# Editing a minibinder against a Verrucomicrobiota peroxiredoxin

The surface covered by the binder comprised a helix with exposed acidic and nonpolar side chains, neighboring strands bearing a phenylalanine, and a lysine-containing loop and strand to one side. It belonged to a thioredoxin-dependent peroxiredoxin from Verrucomicrobiota, possibly a single domain of the protein. All structures and binding effects described here were computed, and only experiments could confirm them.

Target sequence: MIKLISPLLALAASLSWTNLAALEVGDKVPEFKALDEKGKTWSSKSFHGKKLLLIYFYPAAMTGGCTKQACAFRDDQAKWKSNNVEVVGISGDQPENLALFKEAENLTFTLLADPQGKVAKSFGVPAGKGGSIDRFVQGEKFTLNRGVTTKRWTFLVSKEGKLIYKNDKVQAARDSSNVLDFLKKTGNP

Starting binder sequence: SQAISILRFMFYQARKRMNGRAISPEDLERLESLHRSMRARASPEERREFDAEYAEKMRRLLAAA

The 65-residue minibinder met this surface with its first two helices. On helix 1, Ile6, Phe9 and Met10 gathered around the target's Leu100, the first two also touching its Phe142, while Arg17 paired with its Glu103. From helix 2, Glu29 formed a salt bridge with target Lys40, and Arg41 formed another with target Glu96. Each variant was built on, and compared with, the best design so far, called the working design. Edited residues are always the binder's.

## Ser5 to Ala and Arg41 to Glu

Changing Ser5 to Ala and Arg41 to Glu was computed to be strongly unfavorable. Ser5 had rested against target Phe142, and Arg41 had supplemented its salt bridge with a hydrogen bond to target Gln94 and packing on Pro95. The variant could not be placed reliably on the target. A carboxylate facing target Glu96 would turn attraction into repulsion, a plausible cause, although the edits were not separated.

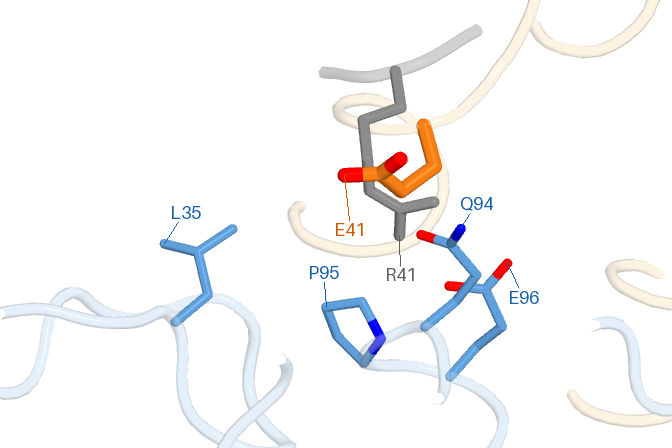
Arg41 to Glu near target Gln94, Pro95 and Glu96, with the old side chain in gray, the new one in orange and target residues in blue. Each close-up shows one of several predicted models, with close polar atoms joined by dashes; the text goes by what most predictions agree on, which may be fewer bonds.

## Ile6 to Tyr and Arg41 to Asn

The combination of Ile6 to Tyr and Arg41 to Asn was computed to be unfavorable. Again the binding position was uncertain. Ile6 had fitted among the target's Glu96, Leu100 and Phe142, where a tyrosine hydroxyl might be hard to accommodate, and the short, neutral asparagine could not replace a salt bridge. Either edit could have been responsible.

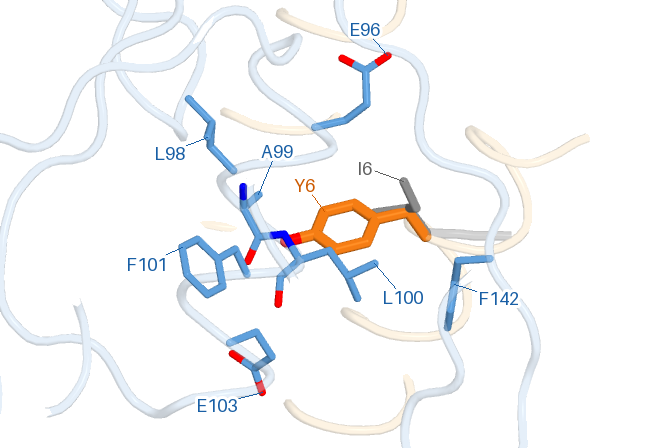
Ile6 to Tyr, with the variant laid onto the earlier design's pose, near target Glu96, Leu100 and Phe142.

## Arg30 to Phe

For Arg30 to Phe, the computed effect was highly favorable. The arginine, on helix 2, had only grazed target Glu103, whereas the ring packed against target Lys38 and Ala99. Binder Ser33 and Leu34 also gained hydrogen bonds to the backbone of target Lys38, and binder Ala3 reached target Glu96. A flat, nonpolar side chain suits the methyl group of alanine and the hydrocarbon stem of lysine, and it may have seated helix 2 against the loop. This variant became the working design.

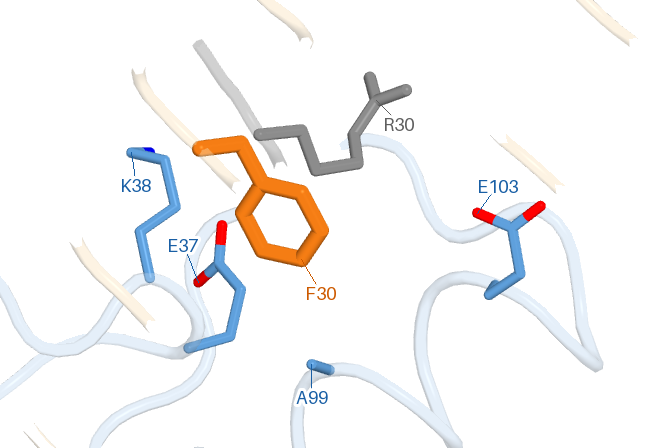
Arg30 to Phe beside target Lys38, Ala99 and Glu103.

## Ile6 to Phe

Replacing Ile6 with Phe was computed to be unfavorable. The ring kept isoleucine's partners on the target and added Leu144, while binder Phe9 picked up target Glu103. However, binder Ala3 lost target Glu96, and Arg41 lost its packing on target Pro95. In this setting, the extra bulk may have shifted the neighboring contacts.

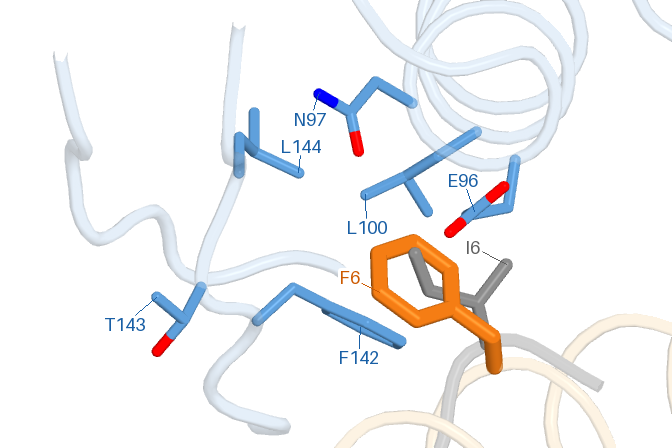
Ile6 to Phe among target Glu96, Leu100, Phe142 and Leu144.

## Ser5 to Trp and Arg41 to Phe

Ser5 to Trp together with Arg41 to Phe had an unfavorable computed effect. The binder adopted a different pose, in which tryptophan spread across the target's Glu96, Leu100, Phe142 and Leu144 and hydrogen-bonded to the backbone of Thr143. Phe41 made no lasting contact. The broader packing apparently did not make up for the altered placement and the loss of arginine's polar interactions.

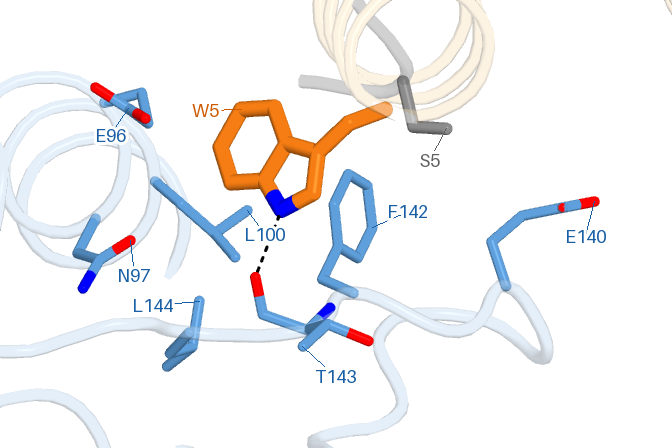
Ser5 to Trp near target Glu96, Leu100, Phe142, Thr143 and Leu144.

## Met10 to Tyr

On its own, Met10 to Tyr was computed to be very unfavorable. Methionine had lain along the target helix against Ala99, Leu100 and Glu103, and with tyrosine no dependable pose emerged. A flexible chain can follow a close-fitting surface that a rigid ring probably could not.

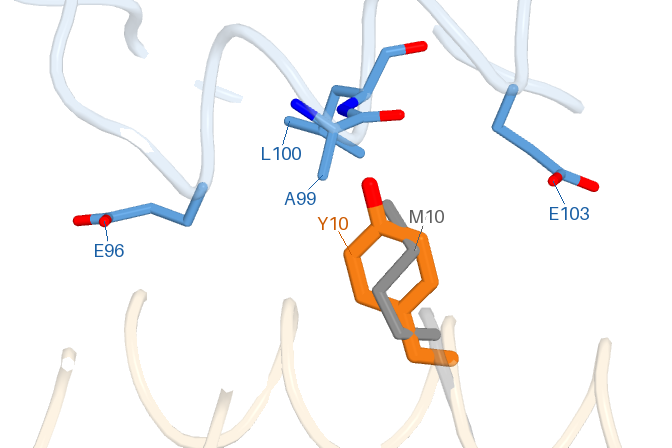
Met10 to Tyr facing target Glu96, Ala99, Leu100 and Glu103.

## Ile6 to Phe and Ser33 to Arg

When Ile6 to Phe was paired with Ser33 to Arg, the result was computed to be strongly unfavorable. Phe6 extended to target Thr143 and Leu144, but Arg33 touched only target Lys40, giving up serine's packing and backbone hydrogen bond at Lys38. Binder Leu34 lost its bond to that backbone too. The setback exceeded that of Phe6 alone, suggesting that a long, positive side chain was a poor match for the target's lysines.

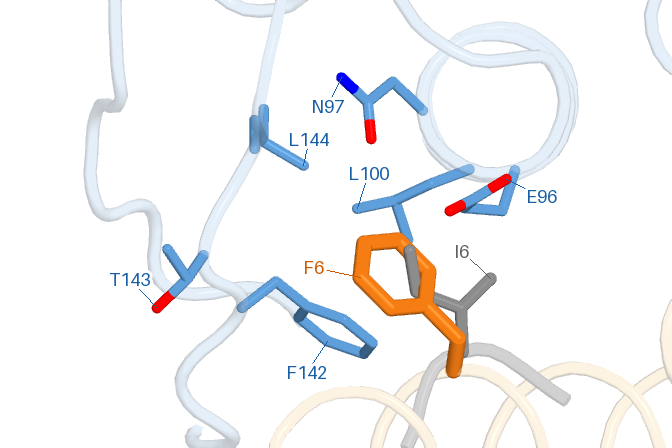
Ile6 to Phe near target Leu100, Phe142, Thr143 and Leu144.

## Gln2 to Asn and Leu28 to Arg

Gln2 to Asn with Leu28 to Arg was computed to be favorable. The contacts offered no clear explanation. At the start of helix 1, asparagine preserved glutamine's packing and backbone hydrogen bond with target Thr143. Neither residue at position 28 engaged the target consistently, and binder Arg41 lost its packing on target Pro95. Both edits were carried forward.

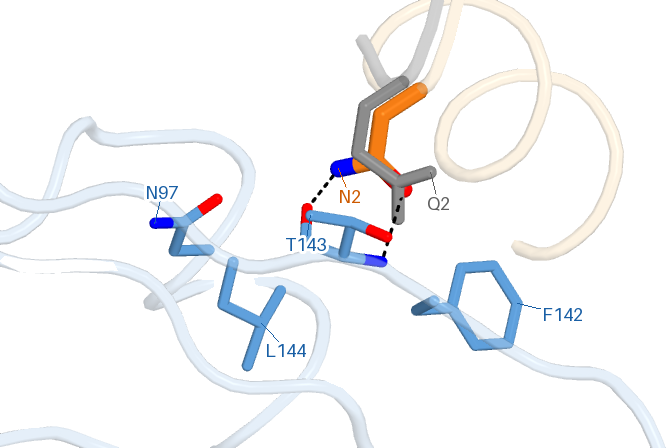
Gln2 to Asn beside target Phe142, Thr143 and Leu144.

## Ile6 to Leu and Glu29 to Asp

The next variant, Ile6 to Leu and Glu29 to Asp, was computed to be markedly unfavorable. Leucine retained the same target partners, but aspartate, one carbon shorter than glutamate, no longer bridged to target Lys40. Binder Met10 also lost target Leu100, and Leu34 lost its backbone bond to target Lys38. Both edits were chemically conservative, so reach or shape probably mattered, though their shares remained unknown.

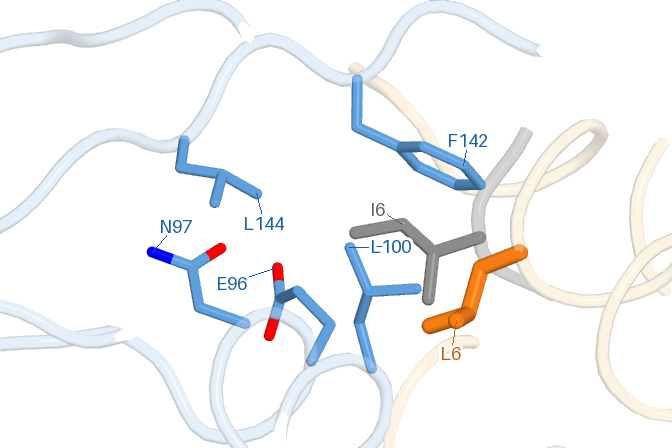
Ile6 to Leu among target Glu96, Leu100 and Phe142.

## Tyr12 to Arg and Met38 to Ile

A favorable effect was computed for Tyr12 to Arg with Met38 to Ile. Tyrosine had merely brushed target Gln138, while arginine formed a salt bridge with target Glu140. Ile38 packed on target Glu96 as methionine had. In addition, binder Lys16 hydrogen-bonded to target Gln138, and Leu34 met target Pro95. The new charge pair was an appealing explanation, but neither edit was tested alone. Both entered the working design.

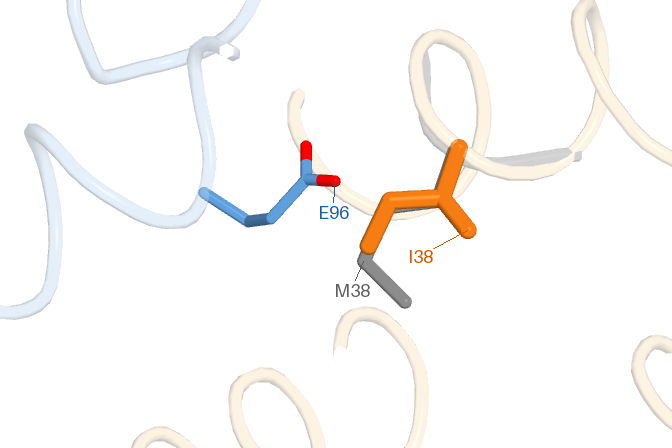
Met38 to Ile next to target Glu96.

## Ser5 to Lys

Ser5 to Lys was computed to be essentially neutral. Lysine kept the contact with target Phe142, packed against Glu140 and hydrogen-bonded to the backbone of Lys141. Those additions may have been offset by the cost of holding a flexible side chain still. Serine stayed.

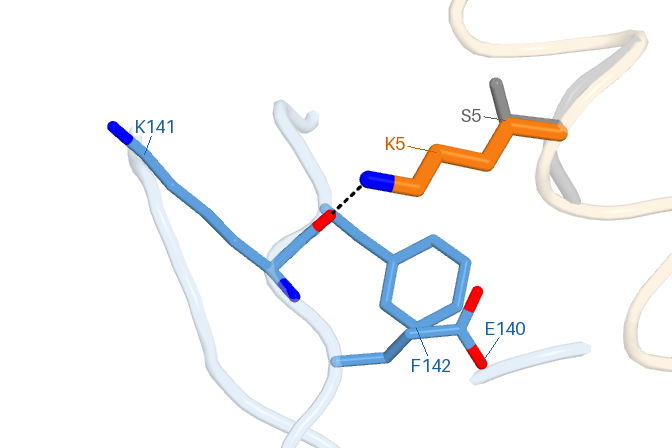
Ser5 to Lys alongside target Glu140, Lys141 and Phe142.

## Phe9 to Leu and Arg41 to Lys

Making Phe9 to Leu and Arg41 to Lys together was computed to be highly unfavorable. Leucine still touched the target's Val137 and Phe142 but lost Leu100 and Gln138, and binder Lys16 lost its hydrogen bond to Gln138. Lys41 maintained the salt bridge to target Glu96 and hydrogen-bonded to Gln94. The thinner packing at position 9 therefore seemed the likelier cause, although lysine could not be cleared.

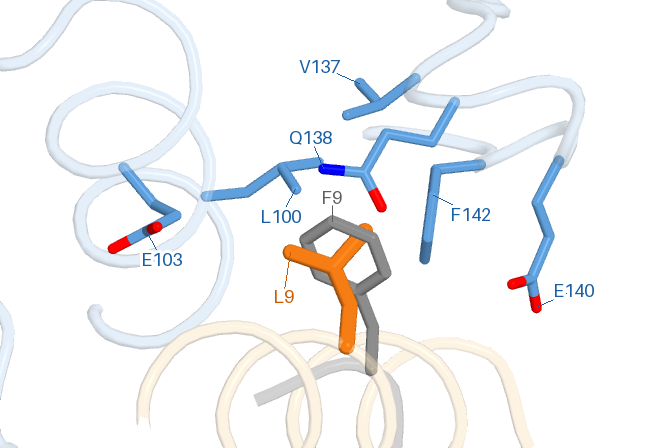
Phe9 to Leu near target Leu100, Val137, Gln138 and Phe142.

## Phe9 to Gly

The computed effect of Phe9 to Gly was also strongly unfavorable. The ring had spanned the gap between target Leu100 and Phe142, whereas glycine made only glancing contact with target Glu140 and Phe142. This single edit supported a need for a large nonpolar group here, though glycine may also have loosened helix 1.

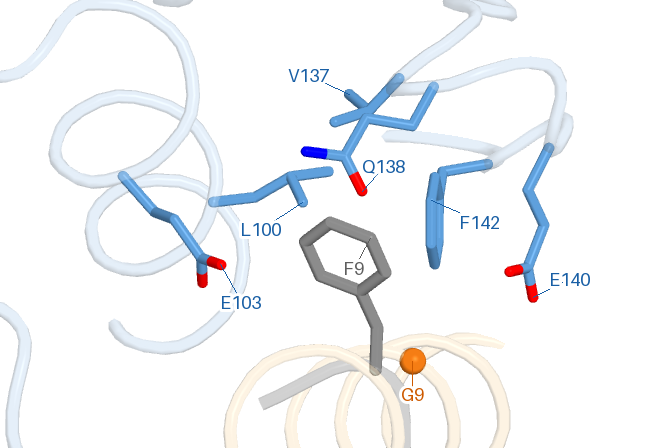
Phe9 to Gly opposite target Leu100, Glu140 and Phe142.

## Arg17 to Asp and Ser33 to Glu

Introducing Arg17 to Asp and Ser33 to Glu was computed to be unfavorable. Asp17 put a negative charge near target Glu103, where there had been a salt bridge. Glu33 only skimmed target Lys38 and Gly39 and lost serine's backbone hydrogen bond. Either change could have hurt, but neither long side chain tried at position 33, positive or negative, had reproduced serine's close fit.

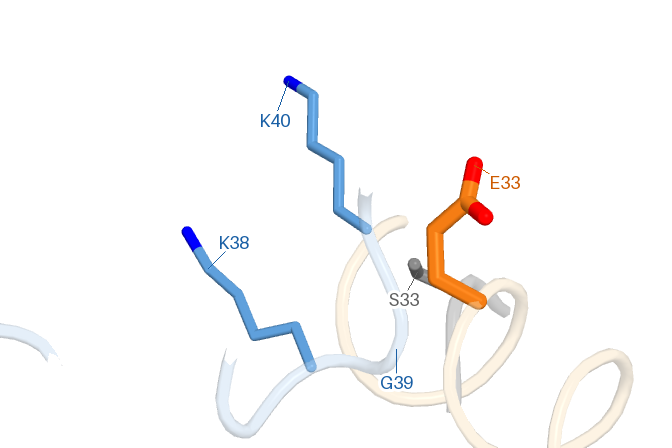
Ser33 to Glu beside target Lys38, Gly39 and Lys40.

## Arg41 to Tyr

By itself, Arg41 to Tyr was computed to be unfavorable. Tyrosine sat loosely near the target's Leu35, Gln94 and Pro95, the salt bridge to Glu96 disappeared, and binder Leu34 traded target Pro95 for Ala99. This isolated the value of arginine, whose reach and charge appeared well matched to the glutamate.

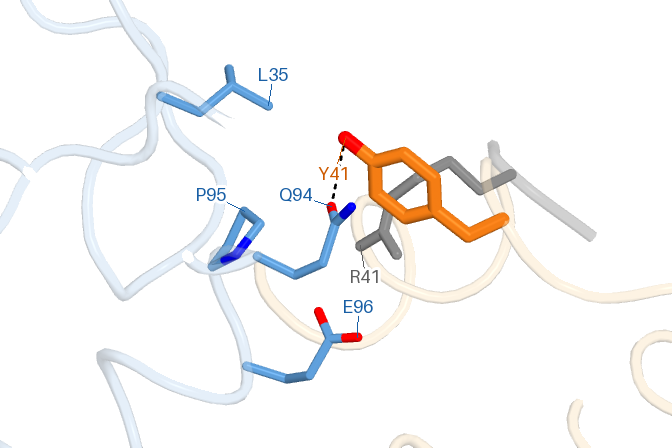
Arg41 to Tyr near target Leu35, Gln94, Pro95 and Glu96.

## Ile6 to Phe and Leu34 to His

Ile6 to Phe combined with Leu34 to His was computed to be favorable. Histidine hydrogen-bonded to the backbone of target Glu37 and Gly39 and packed on Lys38 and Pro95, replacing leucine's main-chain bond to Lys38 and its contact with Glu96. Phe6 kept isoleucine's partners and added target Asn97, rather than Leu144 as before. Binder Phe9 shifted from target Val137 and Gln138 toward Ala99 and Glu103.

Since Phe6 had fared poorly earlier, histidine's polar ring may have supplied the gain. The working design had changed in the meantime, however, so Phe6 could also have fitted differently. Both edits were kept.

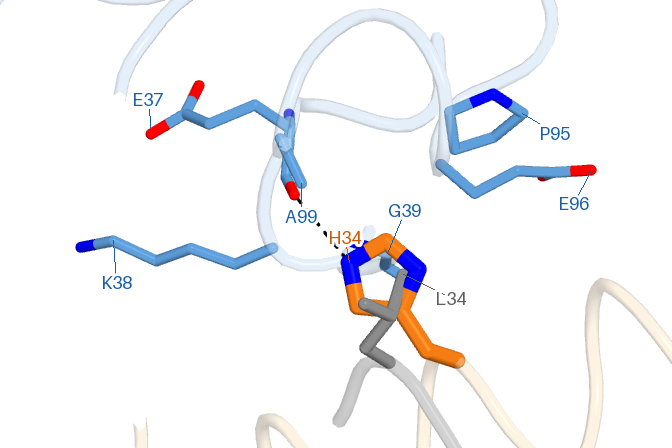
Leu34 to His among target Glu37, Lys38, Gly39 and Pro95.

## The resulting design

This last variant was the best overall, computed to be far more favorable than the starting binder, with a confidently predicted interface. It carried Asn2, Phe6, Arg12, Arg28, Phe30, His34 and Ile38.

Final binder sequence: SNAISFLRFMFRQARKRMNGRAISPEDREFLESHHRSIRARASPEERREFDAEYAEKMRRLLAAA

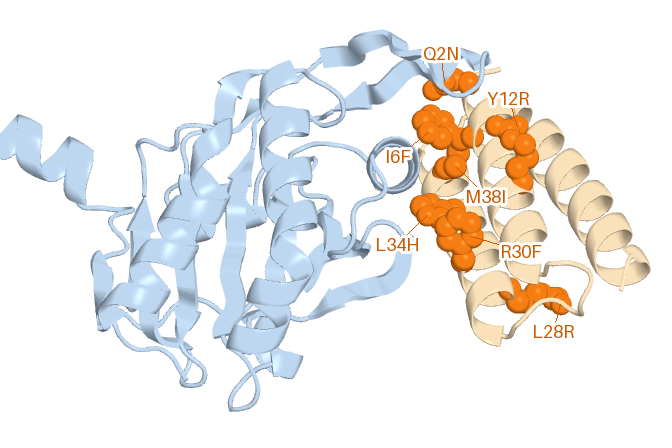
The final complex, with the target in pale blue, the binder in pale orange and side chains that differ from the start as orange spheres.

## What the target wants from a binder

The predictions favored a nonpolar center on helix 1, with a large ring at position 9 over target Leu100 and Phe142 and a flexible methionine at 10 against the target helix. Position 6 took isoleucine or, depending on its surroundings, phenylalanine. On helix 2, Phe30 against target Lys38 gave the clearest single gain, while a small Ser33 and a hydrogen-bonding His34 appeared to suit the neighboring target backbone.

Around that center, the favored designs placed long charged side chains opposite their complements: Arg41 at target Glu96, Arg12 at target Glu140, Glu29 at target Lys40, and Arg17 or, in the final model, Lys16 at target Glu103. Of these, only Arg41 was tested in isolation.

The predictions argued against shrinking Phe9, putting tyrosine at 10 or giving up Arg41. Less certainly, since the evidence came from paired edits, they discouraged lengthening Ser33, shortening Glu29 and placing acidic side chains opposite the target's glutamates.